Side-chain swaps in an antibody Fv against a Nitrososphaerota protein

The target was a methionyl/leucyl tRNA synthetase domain-containing protein from Nitrososphaerota, possibly just one domain of it: MRTPNISCKIEITSSINPSEDPQKIETAILNIFPSAKIKIDNFSITSNSKDLNLLEKIYDVIHLNQSQKIYQRQLEKNLDNDSTWFYLNKQAALVGTVVLCEEADESPLGPIKVVLTSPNIDSILDWLILPN

The starting binder was this antibody Fv: VH: QVQLVQSGGGVVQPRRSLRLSCAASGFTLGENNMHWVRQAPGKGLEWVAVIFGYIGATYYADSVKGRFTVSRDNSKNTLYLQMNSLRAEDTSVYYCARLPKNQRKRSPNKPPSYTWGQGTLVTVSS VL: QPVLTQPPSASGSPGQRVTISCSGSSSDFEDYYINWYQQLPGTAPKLLIYSNDKRPSGVPDRFSGSKSGTSASLAISGLQSEDEAVYYCAASEGILQISVVFGGGTKLTVL

Computed backbone of the complex, before any changes:
């Protein structure tokens, strides 16, 4: 994976429901985003980064032929000014599997939300989605 | 002022090579997706190739794949089209262009950037 | 790749409204974005409409675009003699513009 020289903020968030162990949510995030710096608050787990290498597993999954179109649709659907976002299944992430959710309720205890923000957001999407 | 100025056209024999140049001013070429579009005399527009901004990925129409190569020199803010193994059907006016990005949900407060060069005639005759 | 079909010609008198059609050959035409270009003789194409129905700055509002089903249309109201040109529709999928397909063009004559 070669990263472009483009400024991009990556925000990863997940809610903490009363029945959830925050350590398991942290594990789920770190399974998909190994270099993430985790911050745990009362009701949420967050990570912020400007390092596109954080997206390596996402990039790898997208570049499987069957995944590019569904990610493209979600990223386009959610595109607003300089930002877009997508959901990942939190329980799949706990076992190291990347599963895109189109809606938040497809993840039973809420999803992992990934927000991308860049003044060059179109070029970030090109990098993520263009076939090899 | 935003401008694309083209050069390098001319008459060339079949199976020979030619390189077209497209110099950009008023914007950073390497940060933009740049396209080549051609038009045979008296015919319609035909997309030829693209080089993507930043990442530099290139894609080609089937009619030119393997024979044409898009490149850029970001230090000169210049786009190139290397045309090898030229054929009579490659005879066209060649345009370099920055084509508008599609918008679904985006606010109109970011109008699309687009620019066309003046065109360069390439004639392939035996 | 879709094939875009346009009528080879159209005509109208000054002040009238003219519509130019652009038909897609494939069932996935709804997934494509349609741009419209004007080409005056001896000049590069000029963008009139992007993303189906949006006008760039500097294009008069008498030019409008629409897309429905397997068809897109360019409408020109208040027709003027300087509107005599060739008009092309062009299609690309999503926000990516890996390839662009052009229609065959419609030559508009102002009577």
């Amino acid at each position: 994976m070669r990263t472009p020289n483009i400024s991009c903020k990556i925000e990863i968030t997940s809610s903490i429901n009363p029945s959830e162990d925050p350590q398991k949510i942290e594990t789920a995030i770190l399974n998909i985003f190994p270099s993430a710096k985790i911050k745990i608050d009362n009701f949420s787990i967050t990570s912020n980064s400007k390092d596109l290498n954080l997206l390596e597993k996402i990039y790898d999954v997208i570049h499987l032929n069957q995944s590019q179109k569904i990610y493209q649709r979600q990223l386009e659907k959610n595109l607003d000014n300089d930002s877009t976002w997508f959901y990942l299944n939190k329980q799949a992430a706990l076992v190291g599997t990347v599963v895109l959710c189109e809606e938040a309720d497809e993840s039973p205890l809420g999803p992992i939300k990934v927000v991308l923000t860049s003044p060059n957001i179109d070029s970030i999407l090109d990098w993520l989605i263009l076939p090899n | 002022q935003v401008q694309l100025v083209q050069s390098g056209g001319g008459v060339v024999q079949p199976r020979r090579s030619l390189r077209l140049s497209c110099a950009a001013s008023g914007f950073t070429l390497g940060e933009n997706n740049m396209h080549w579009v051609r038009q045979a005399p008296g015919k319609g527009l035909e997309w030829v190739a693209v080089i993507f901004g930043y990442i530099g990925a290139t894609y080609y129409a089937d009619s030119v794949k393997g024979r044409f190569t898009v490149s850029r020199d970001n230090s000169k803010n210049t786009l190139y089209l290397q045309m090898n193994s030229l054929r009579a059907e490659d005879t066209s006016v060649y345009y370099c262009a920055r084509l508008p990005k599609n918008q679904r949900k985006r606010s109109p407060n970011k109008p699309p950037s687009y620019t066309w060069g003046q065109g360069t005639l390439v004639t392939v005759s035996s | 790749q879709p094939v875009l079909t346009q009528p080879p010609s159209a005509s109208g008198s000054p002040g009238q409204r003219v519509t130019i059609s652009c038909s897609g050959s494939s069932s996935d035409f709804e997934d494509y974005y349609i741009n419209w270009y004007q080409q005056l003789p001896g000049t590069a194409p000029k963008l009139l409409i992007y993303s189906n129905d949006k006008r760039p700055s500097g294009v008069p509002d008498r030019f409008s675009g629409s897309k429905s089903g397997t068809s897109a249309s360019l409408a020109i109201s208040g027709l003027q003699s300087e509107d005599e040109a060739v008009y092309y529709c062009a299609a690309s999928e999503g926000i990516l513009q890996i390839s662009v397909v052009f229609g065959g063009g419609t030559k508009l004559t102002v009577l």

The site combined target helices around Gln72 to Glu76 and Asp122 to Ile129 with the adjoining loops. It offered acidic side chains (Glu76, Asp82, Asp122, Asp126) alongside hydrophobic ones (Leu125, Trp127, Ile129, Leu130). At the start, heavy CDR2 and light CDR3 covered the hydrophobic part, while basic residues of heavy CDR3 paired with the aspartates.

Binder residues are labelled heavy or light and numbered sequentially along each chain, without an antibody numbering scheme. All structures and effects on binding here came from a prediction model, and none was measured in a laboratory. Each mutant was made from the template, meaning the best design up to that point.

The first mutant had tyrosine in place of heavy Phe52 and aspartate in place of light Ser99, and was predicted to be harmless. The tyrosine ring lay against target Asp126 and Leu130 just as the phenylalanine had, so there seemed to be room for a hydroxyl. Light position 99 made no steady contact with the target in either form. The starting design remained the template.

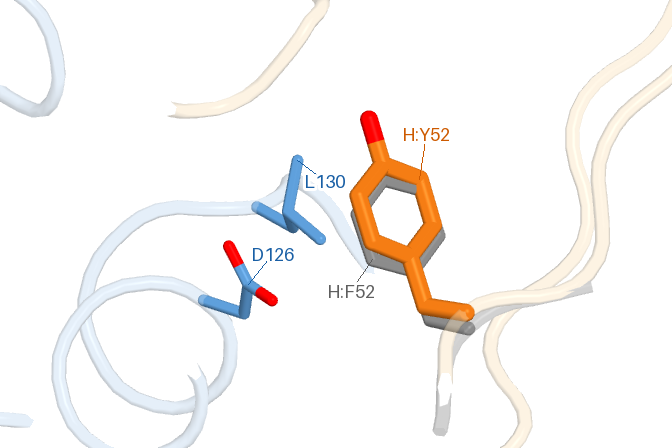
Tyrosine in place of heavy Phe52 beside target Asp126 and Leu130, with the old side chain gray, the new one orange and the target residues blue. The close-ups each come from a single predicted structure, whose polar contacts are dashed; the text counts only contacts that most of the models share.

Arginine in place of light Ile95 was predicted to improve binding. The isoleucine had touched target Glu76 and Leu125, with a hydrogen bond from its backbone to Glu76. Arginine still touched both, formed salt bridges with target Glu76, Asp122 and Asp126, and hydrogen-bonded to the backbone of Asp122. A long cationic side chain plausibly suited this cluster of acids, although the salt bridges from heavy Lys101 to target Asp126 and from heavy Lys110 to target Asp82 were lost. This mutant became the template.

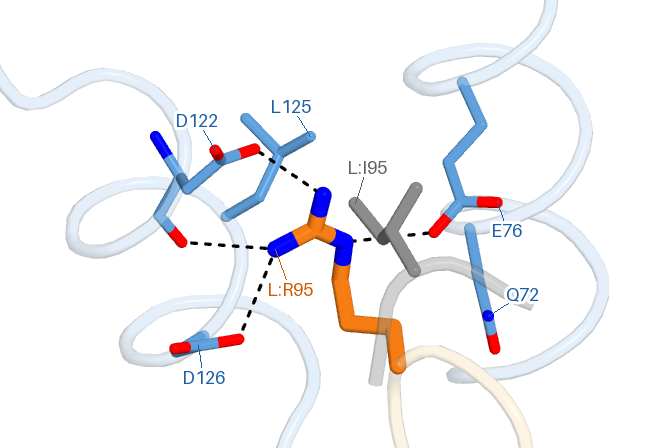
Arginine in place of light Ile95, with target Gln72, Glu76, Asp122, Leu125 and Asp126.

Aspartate in place of heavy Tyr59, together with phenylalanine in place of heavy Arg104, was expected to hurt badly. The tyrosine had rested on target Leu130 and Pro131 and hydrogen-bonded to the proline's backbone, while the arginine had touched target Leu79. The mutant could not be placed reliably on the target, so its contacts were unknown. Trading an aromatic ring for an acid and removing a positive charge could both be costly on this surface, but neither swap could be singled out. Both were dropped.

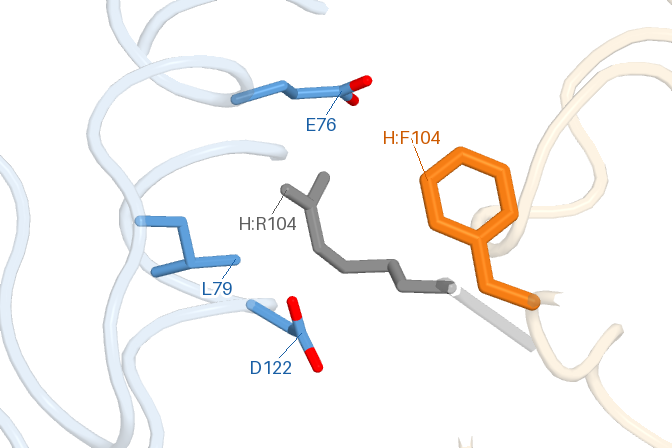
Phenylalanine in place of heavy Arg104, overlaid on the template's pose near target Glu76, Leu79 and Asp122.

Next came lysine in place of heavy Ala57 and arginine in place of heavy Gln103, a pair predicted to be helpful. Neither old residue had held a steady contact. The new lysine hydrogen-bonded to target Asn132, and the arginine lay along target Leu79, hydrogen-bonded to the backbone of Asn81 and formed a salt bridge with Asp122.

The binder also shifted, restoring the salt bridges of heavy Lys101 and Lys110 and pairing light Glu93 with target Lys69, while heavy Tyr54, Ile55 and Arg104 each gave up some contact. Longer, positive side chains probably helped by reaching polar groups the old ones had missed, though the credit could not be divided. Both swaps entered the template.

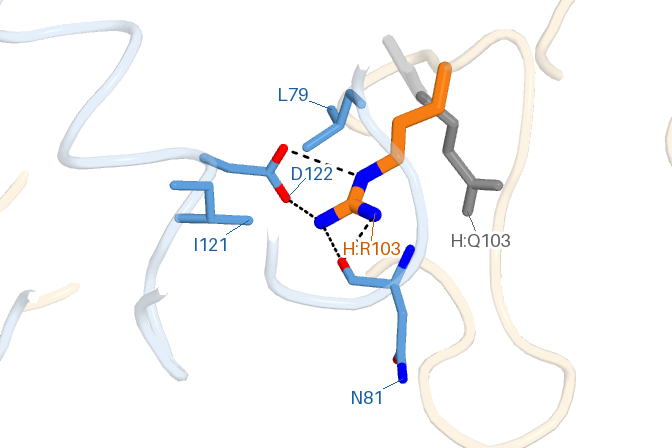
Arginine in place of heavy Gln103 near target Leu79, Asn81, Ile121 and Asp122, with the old binder overlaid on the new pose.

With leucine in place of light Gly94, predicted binding was essentially unchanged. Both residues only grazed target Gln72 and Glu76, so the larger side chain apparently found nothing to fill. New contacts elsewhere, including a hydrogen bond from heavy Lys57 to the backbone of target Leu130, brought no clear benefit, and the template kept its glycine.

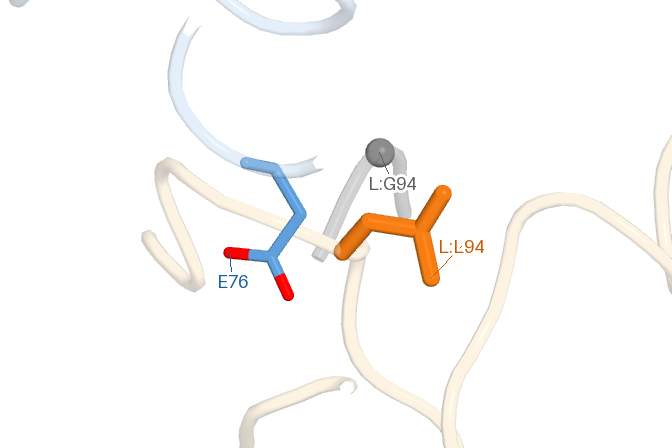
Leucine in place of light Gly94 near target Glu76, with the old binder overlaid on the new pose.

Tryptophan in place of heavy Arg103 was predicted to impair binding. The arginine's contacts with target Leu79, Asn81 and Asp122 disappeared, and the indole leaned on Glu76 instead. In the shifted pose, heavy Arg104 took over the salt bridge to target Asp122, while light Glu93 lost its own to target Lys69. A bulky neutral ring seemed a poor substitute for a flexible side chain offering both charge and hydrogen bonds. The arginine stayed.

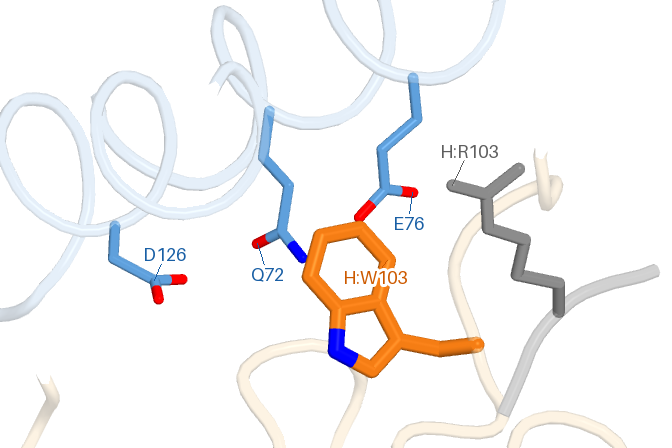
Tryptophan in place of heavy Arg103 with target Gln72, Glu76 and Asp126, the old binder overlaid on the new pose.

Isoleucine in place of light Arg95, a return to the starting residue, was expected to help. In the current template that arginine had no salt bridges left and merely touched target Glu76. Isoleucine nestled against target Gln72, Leu75, Glu76 and Leu125, and its backbone hydrogen-bonded to Gln72. Heavy Ile55 and Lys57 gained contacts with target Leu130, and heavy Ser107 with target Asn81, although some others were lost, including that of heavy Ile55 with target Pro4.

The likely explanation for the reversal was context. With heavy Arg103 and Lys101 now paired with target Asp122 and Asp126, light position 95 appeared more useful for hydrophobic contact than for charge. This mutant became the template.

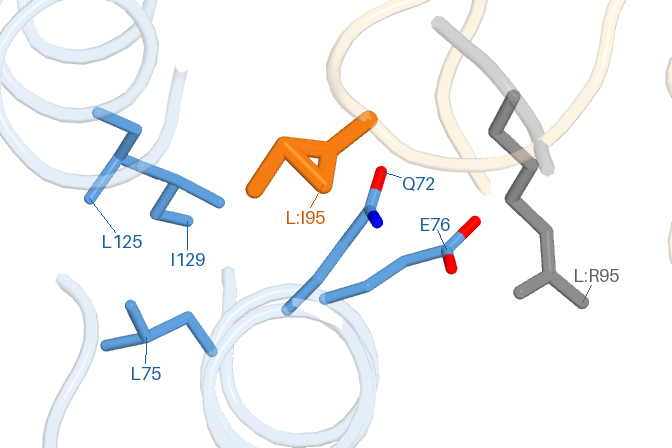
Isoleucine in place of light Arg95 among target Gln72, Leu75, Glu76, Leu125 and Ile129, with the old binder overlaid on the new pose.

Serine in place of heavy Tyr54 plus arginine in place of heavy Lys57 was predicted to be very harmful. Serine kept the hydrogen bond to target Asn120 but lost the ring's contacts with Pro4, Ile6 and Ser123. The lysine had hydrogen-bonded to target Asn132 and the backbone of Leu130 and Pro131. Arginine kept the Leu130 bond but otherwise turned toward target Tyr59, Asp126 and Trp127, and heavy Asn33 lost its bond to target Asp126. The new hydrogen bonds apparently could not offset these losses, though either swap might have been responsible. Neither was kept.

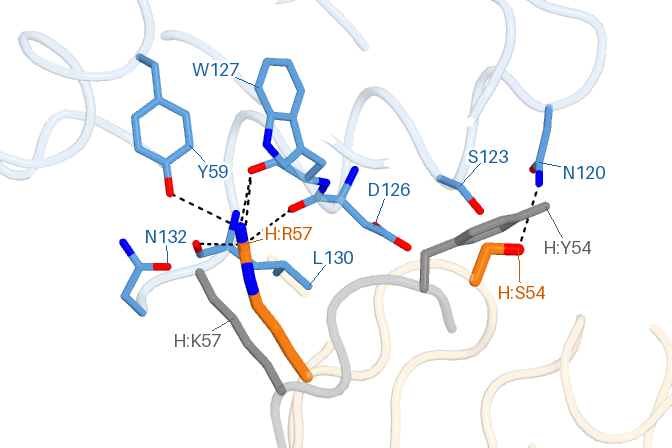
Arginine in place of heavy Lys57 and serine in place of heavy Tyr54, with target Tyr59, Asn120, Ser123, Asp126, Trp127, Leu130 and Asn132.

In heavy CDR1, histidine in place of Asn33 was expected to hurt. The asparagine had hydrogen-bonded to target Asp126, whereas histidine found no steady partner, and heavy Ser107 also let go of target Asn81. The small amide probably had a reach and angle that the ring could not reproduce. The template was left alone.

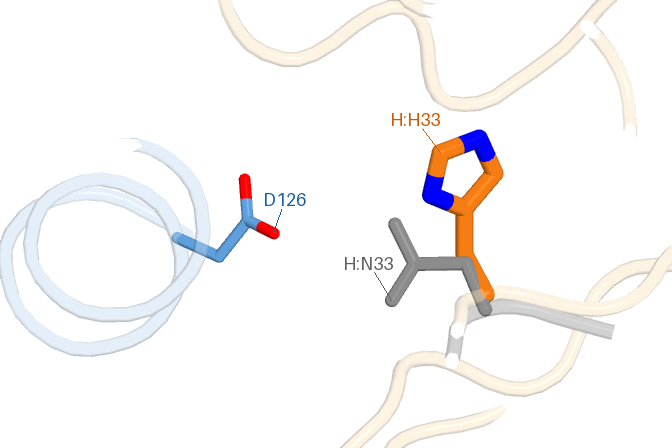
Histidine in place of heavy Asn33 beside target Asp126.

Lysine in place of heavy Arg104 made little difference to predicted binding. Arginine had only brushed target Glu76 and Lys77, and lysine only brushed Glu76. Keeping the charge at such a peripheral position seemed to disturb little, even though heavy Ile55 lost contact with target Leu130. The swap was not carried forward.

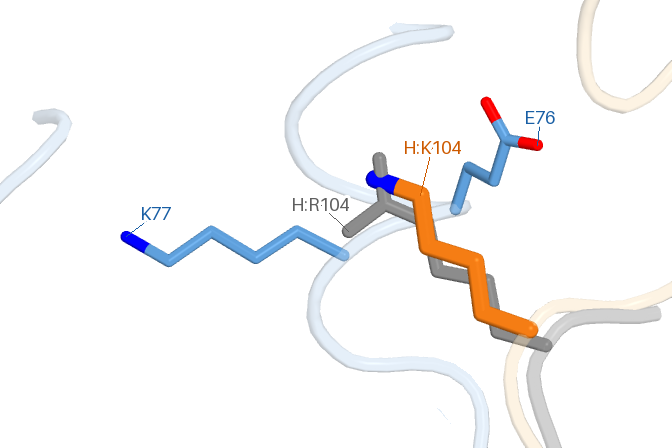
Lysine in place of heavy Arg104 near target Glu76 and Lys77.

A mutant with histidine in place of heavy Phe52 and alanine in place of heavy Lys57 was predicted to impair binding severely. Histidine still touched target Leu130 but no longer Asp126, alanine made none of the lysine's contacts with target Leu130, Pro131 and Asn132, and heavy Lys101 came away from target Asp122. A smaller, more polar ring and the missing hydrogen bonds could each have contributed. The template kept both of its residues.

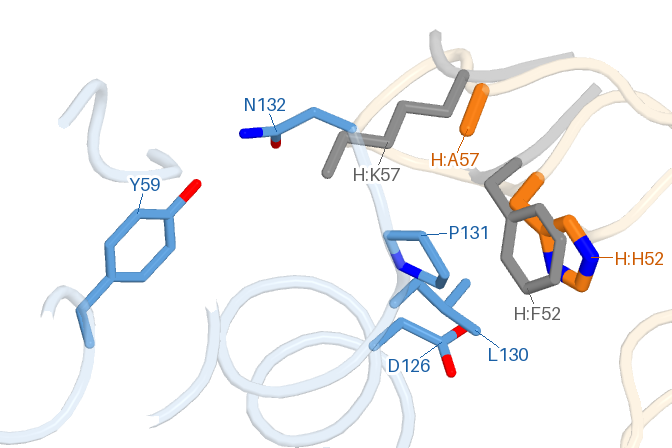
Histidine in place of heavy Phe52 and alanine in place of heavy Lys57, with target Tyr59, Asp126, Leu130, Pro131 and Asn132.

Tyrosine in place of heavy Ser107, combined with asparagine in place of light Leu96, was predicted to be harmful. The serine's backbone had hydrogen-bonded to target Asn81, while tyrosine bonded to the backbone of Leu79 and lay against Asp80 and Asn81. The leucine had fitted among target Gln72, Asp126, Ile129 and Leu130. Asparagine hydrogen-bonded to Asp126 and still touched Leu130, but lost Gln72 and Ile129. Putting a polar group in that largely hydrophobic spot was a plausible cause, though heavy Arg103 and Lys105 also lost contacts near the new tyrosine. Both swaps were discarded.

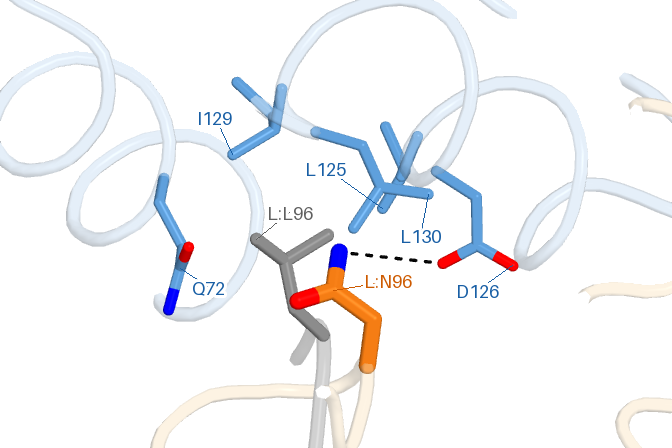
Asparagine in place of light Leu96 among target Gln72, Leu125, Asp126, Ile129 and Leu130.

Isoleucine in place of light Phe29 was expected neither to help nor to hurt. This CDR1 position had no steady target contact with either residue, which probably explained the tolerance. Elsewhere, heavy Arg104 settled against target Glu76 and heavy Lys57 lost its bond to the backbone of target Pro131. The template did not change.

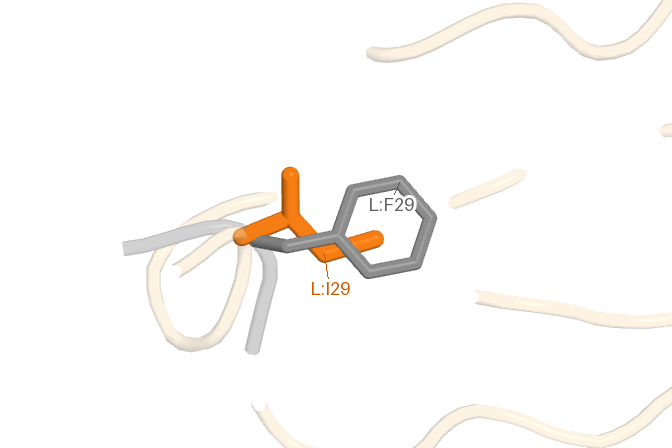
Isoleucine in place of light Phe29, with no target residue near enough to be drawn.

Tryptophan in place of heavy Phe52 was predicted to impair binding greatly. Both rings lay against target Asp126 and Leu130, so the contacts did not explain the result. Since tyrosine had been tolerated in the starting design, one possibility was that the space accepted a six-membered ring but not the wider indole. Phenylalanine was retained.

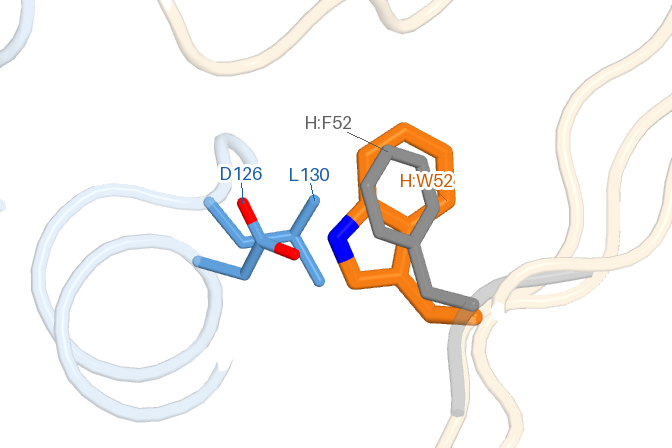
Tryptophan in place of heavy Phe52 beside target Asp126 and Leu130.

Asparagine in place of heavy Ser107 was predicted to be harmless. Serine had hydrogen-bonded to target Asn81 through its backbone, and asparagine bonded to the same residue, seemingly an even trade. Heavy Lys57 lost its bond to the backbone of target Pro131 at no evident cost. The template stayed as it was.

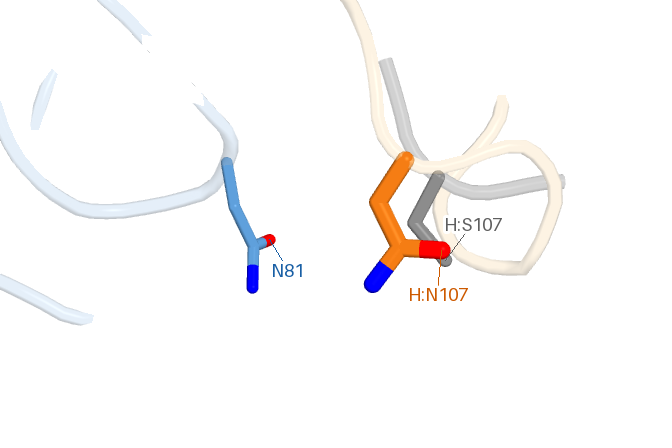
Asparagine in place of heavy Ser107 beside target Asn81.

The best design overall had lysine in place of heavy Ala57 and arginine in place of heavy Gln103, with light Ile95 back as it began. It was predicted to bind far better than the starting Fv, and its interface was modelled with confidence. Its sequence was: VH: QVQLVQSGGGVVQPRRSLRLSCAASGFTLGENNMHWVRQAPGKGLEWVAVIFGYIGKTYYADSVKGRFTVSRDNSKNTLYLQMNSLRAEDTSVYYCARLPKNRRKRSPNKPPSYTWGQGTLVTVSS VL: QPVLTQPPSASGSPGQRVTISCSGSSSDFEDYYINWYQQLPGTAPKLLIYSNDKRPSGVPDRFSGSKSGTSASLAISGLQSEDEAVYYCAASEGILQISVVFGGGTKLTVL

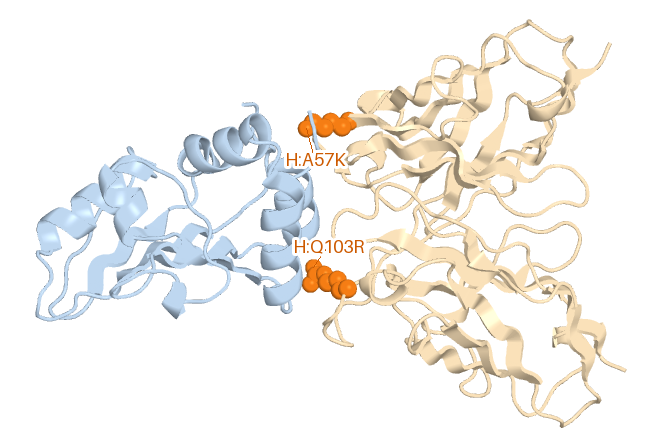
The whole final complex, with the target pale blue, the binder pale orange and the changed side chains, heavy Lys57 and Arg103, as orange spheres.

Taken together, the predictions favored a close hydrophobic fit around target Leu125 to Leu130, supplied by heavy Phe52, Ile55 and Tyr59 and light Ile95, Leu96 and Ile98, with heavy Tyr54 reaching over to target Pro4 and Ile6. Heavy position 52 suited phenylalanine or tyrosine. Light position 95 favored arginine at first but isoleucine once heavy CDR3 had engaged the nearby acids, so an earlier swap was worth revisiting after the pose moved.

Around that patch, the predictions favored long basic side chains with definite partners: heavy Arg103 for target Asp122, heavy Lys101 for target Asp126, heavy Lys110 for target Asp82, and heavy Lys57 for target Leu130 to Asn132. They also favored the small amide of heavy Asn33 facing target Asp126. They argued against tryptophan at heavy 52 or 103 and histidine at heavy 33. Less certainly, because those swaps came in pairs, they argued against replacing heavy Lys57 or putting small polar residues in place of heavy Tyr54, heavy Tyr59 or light Leu96.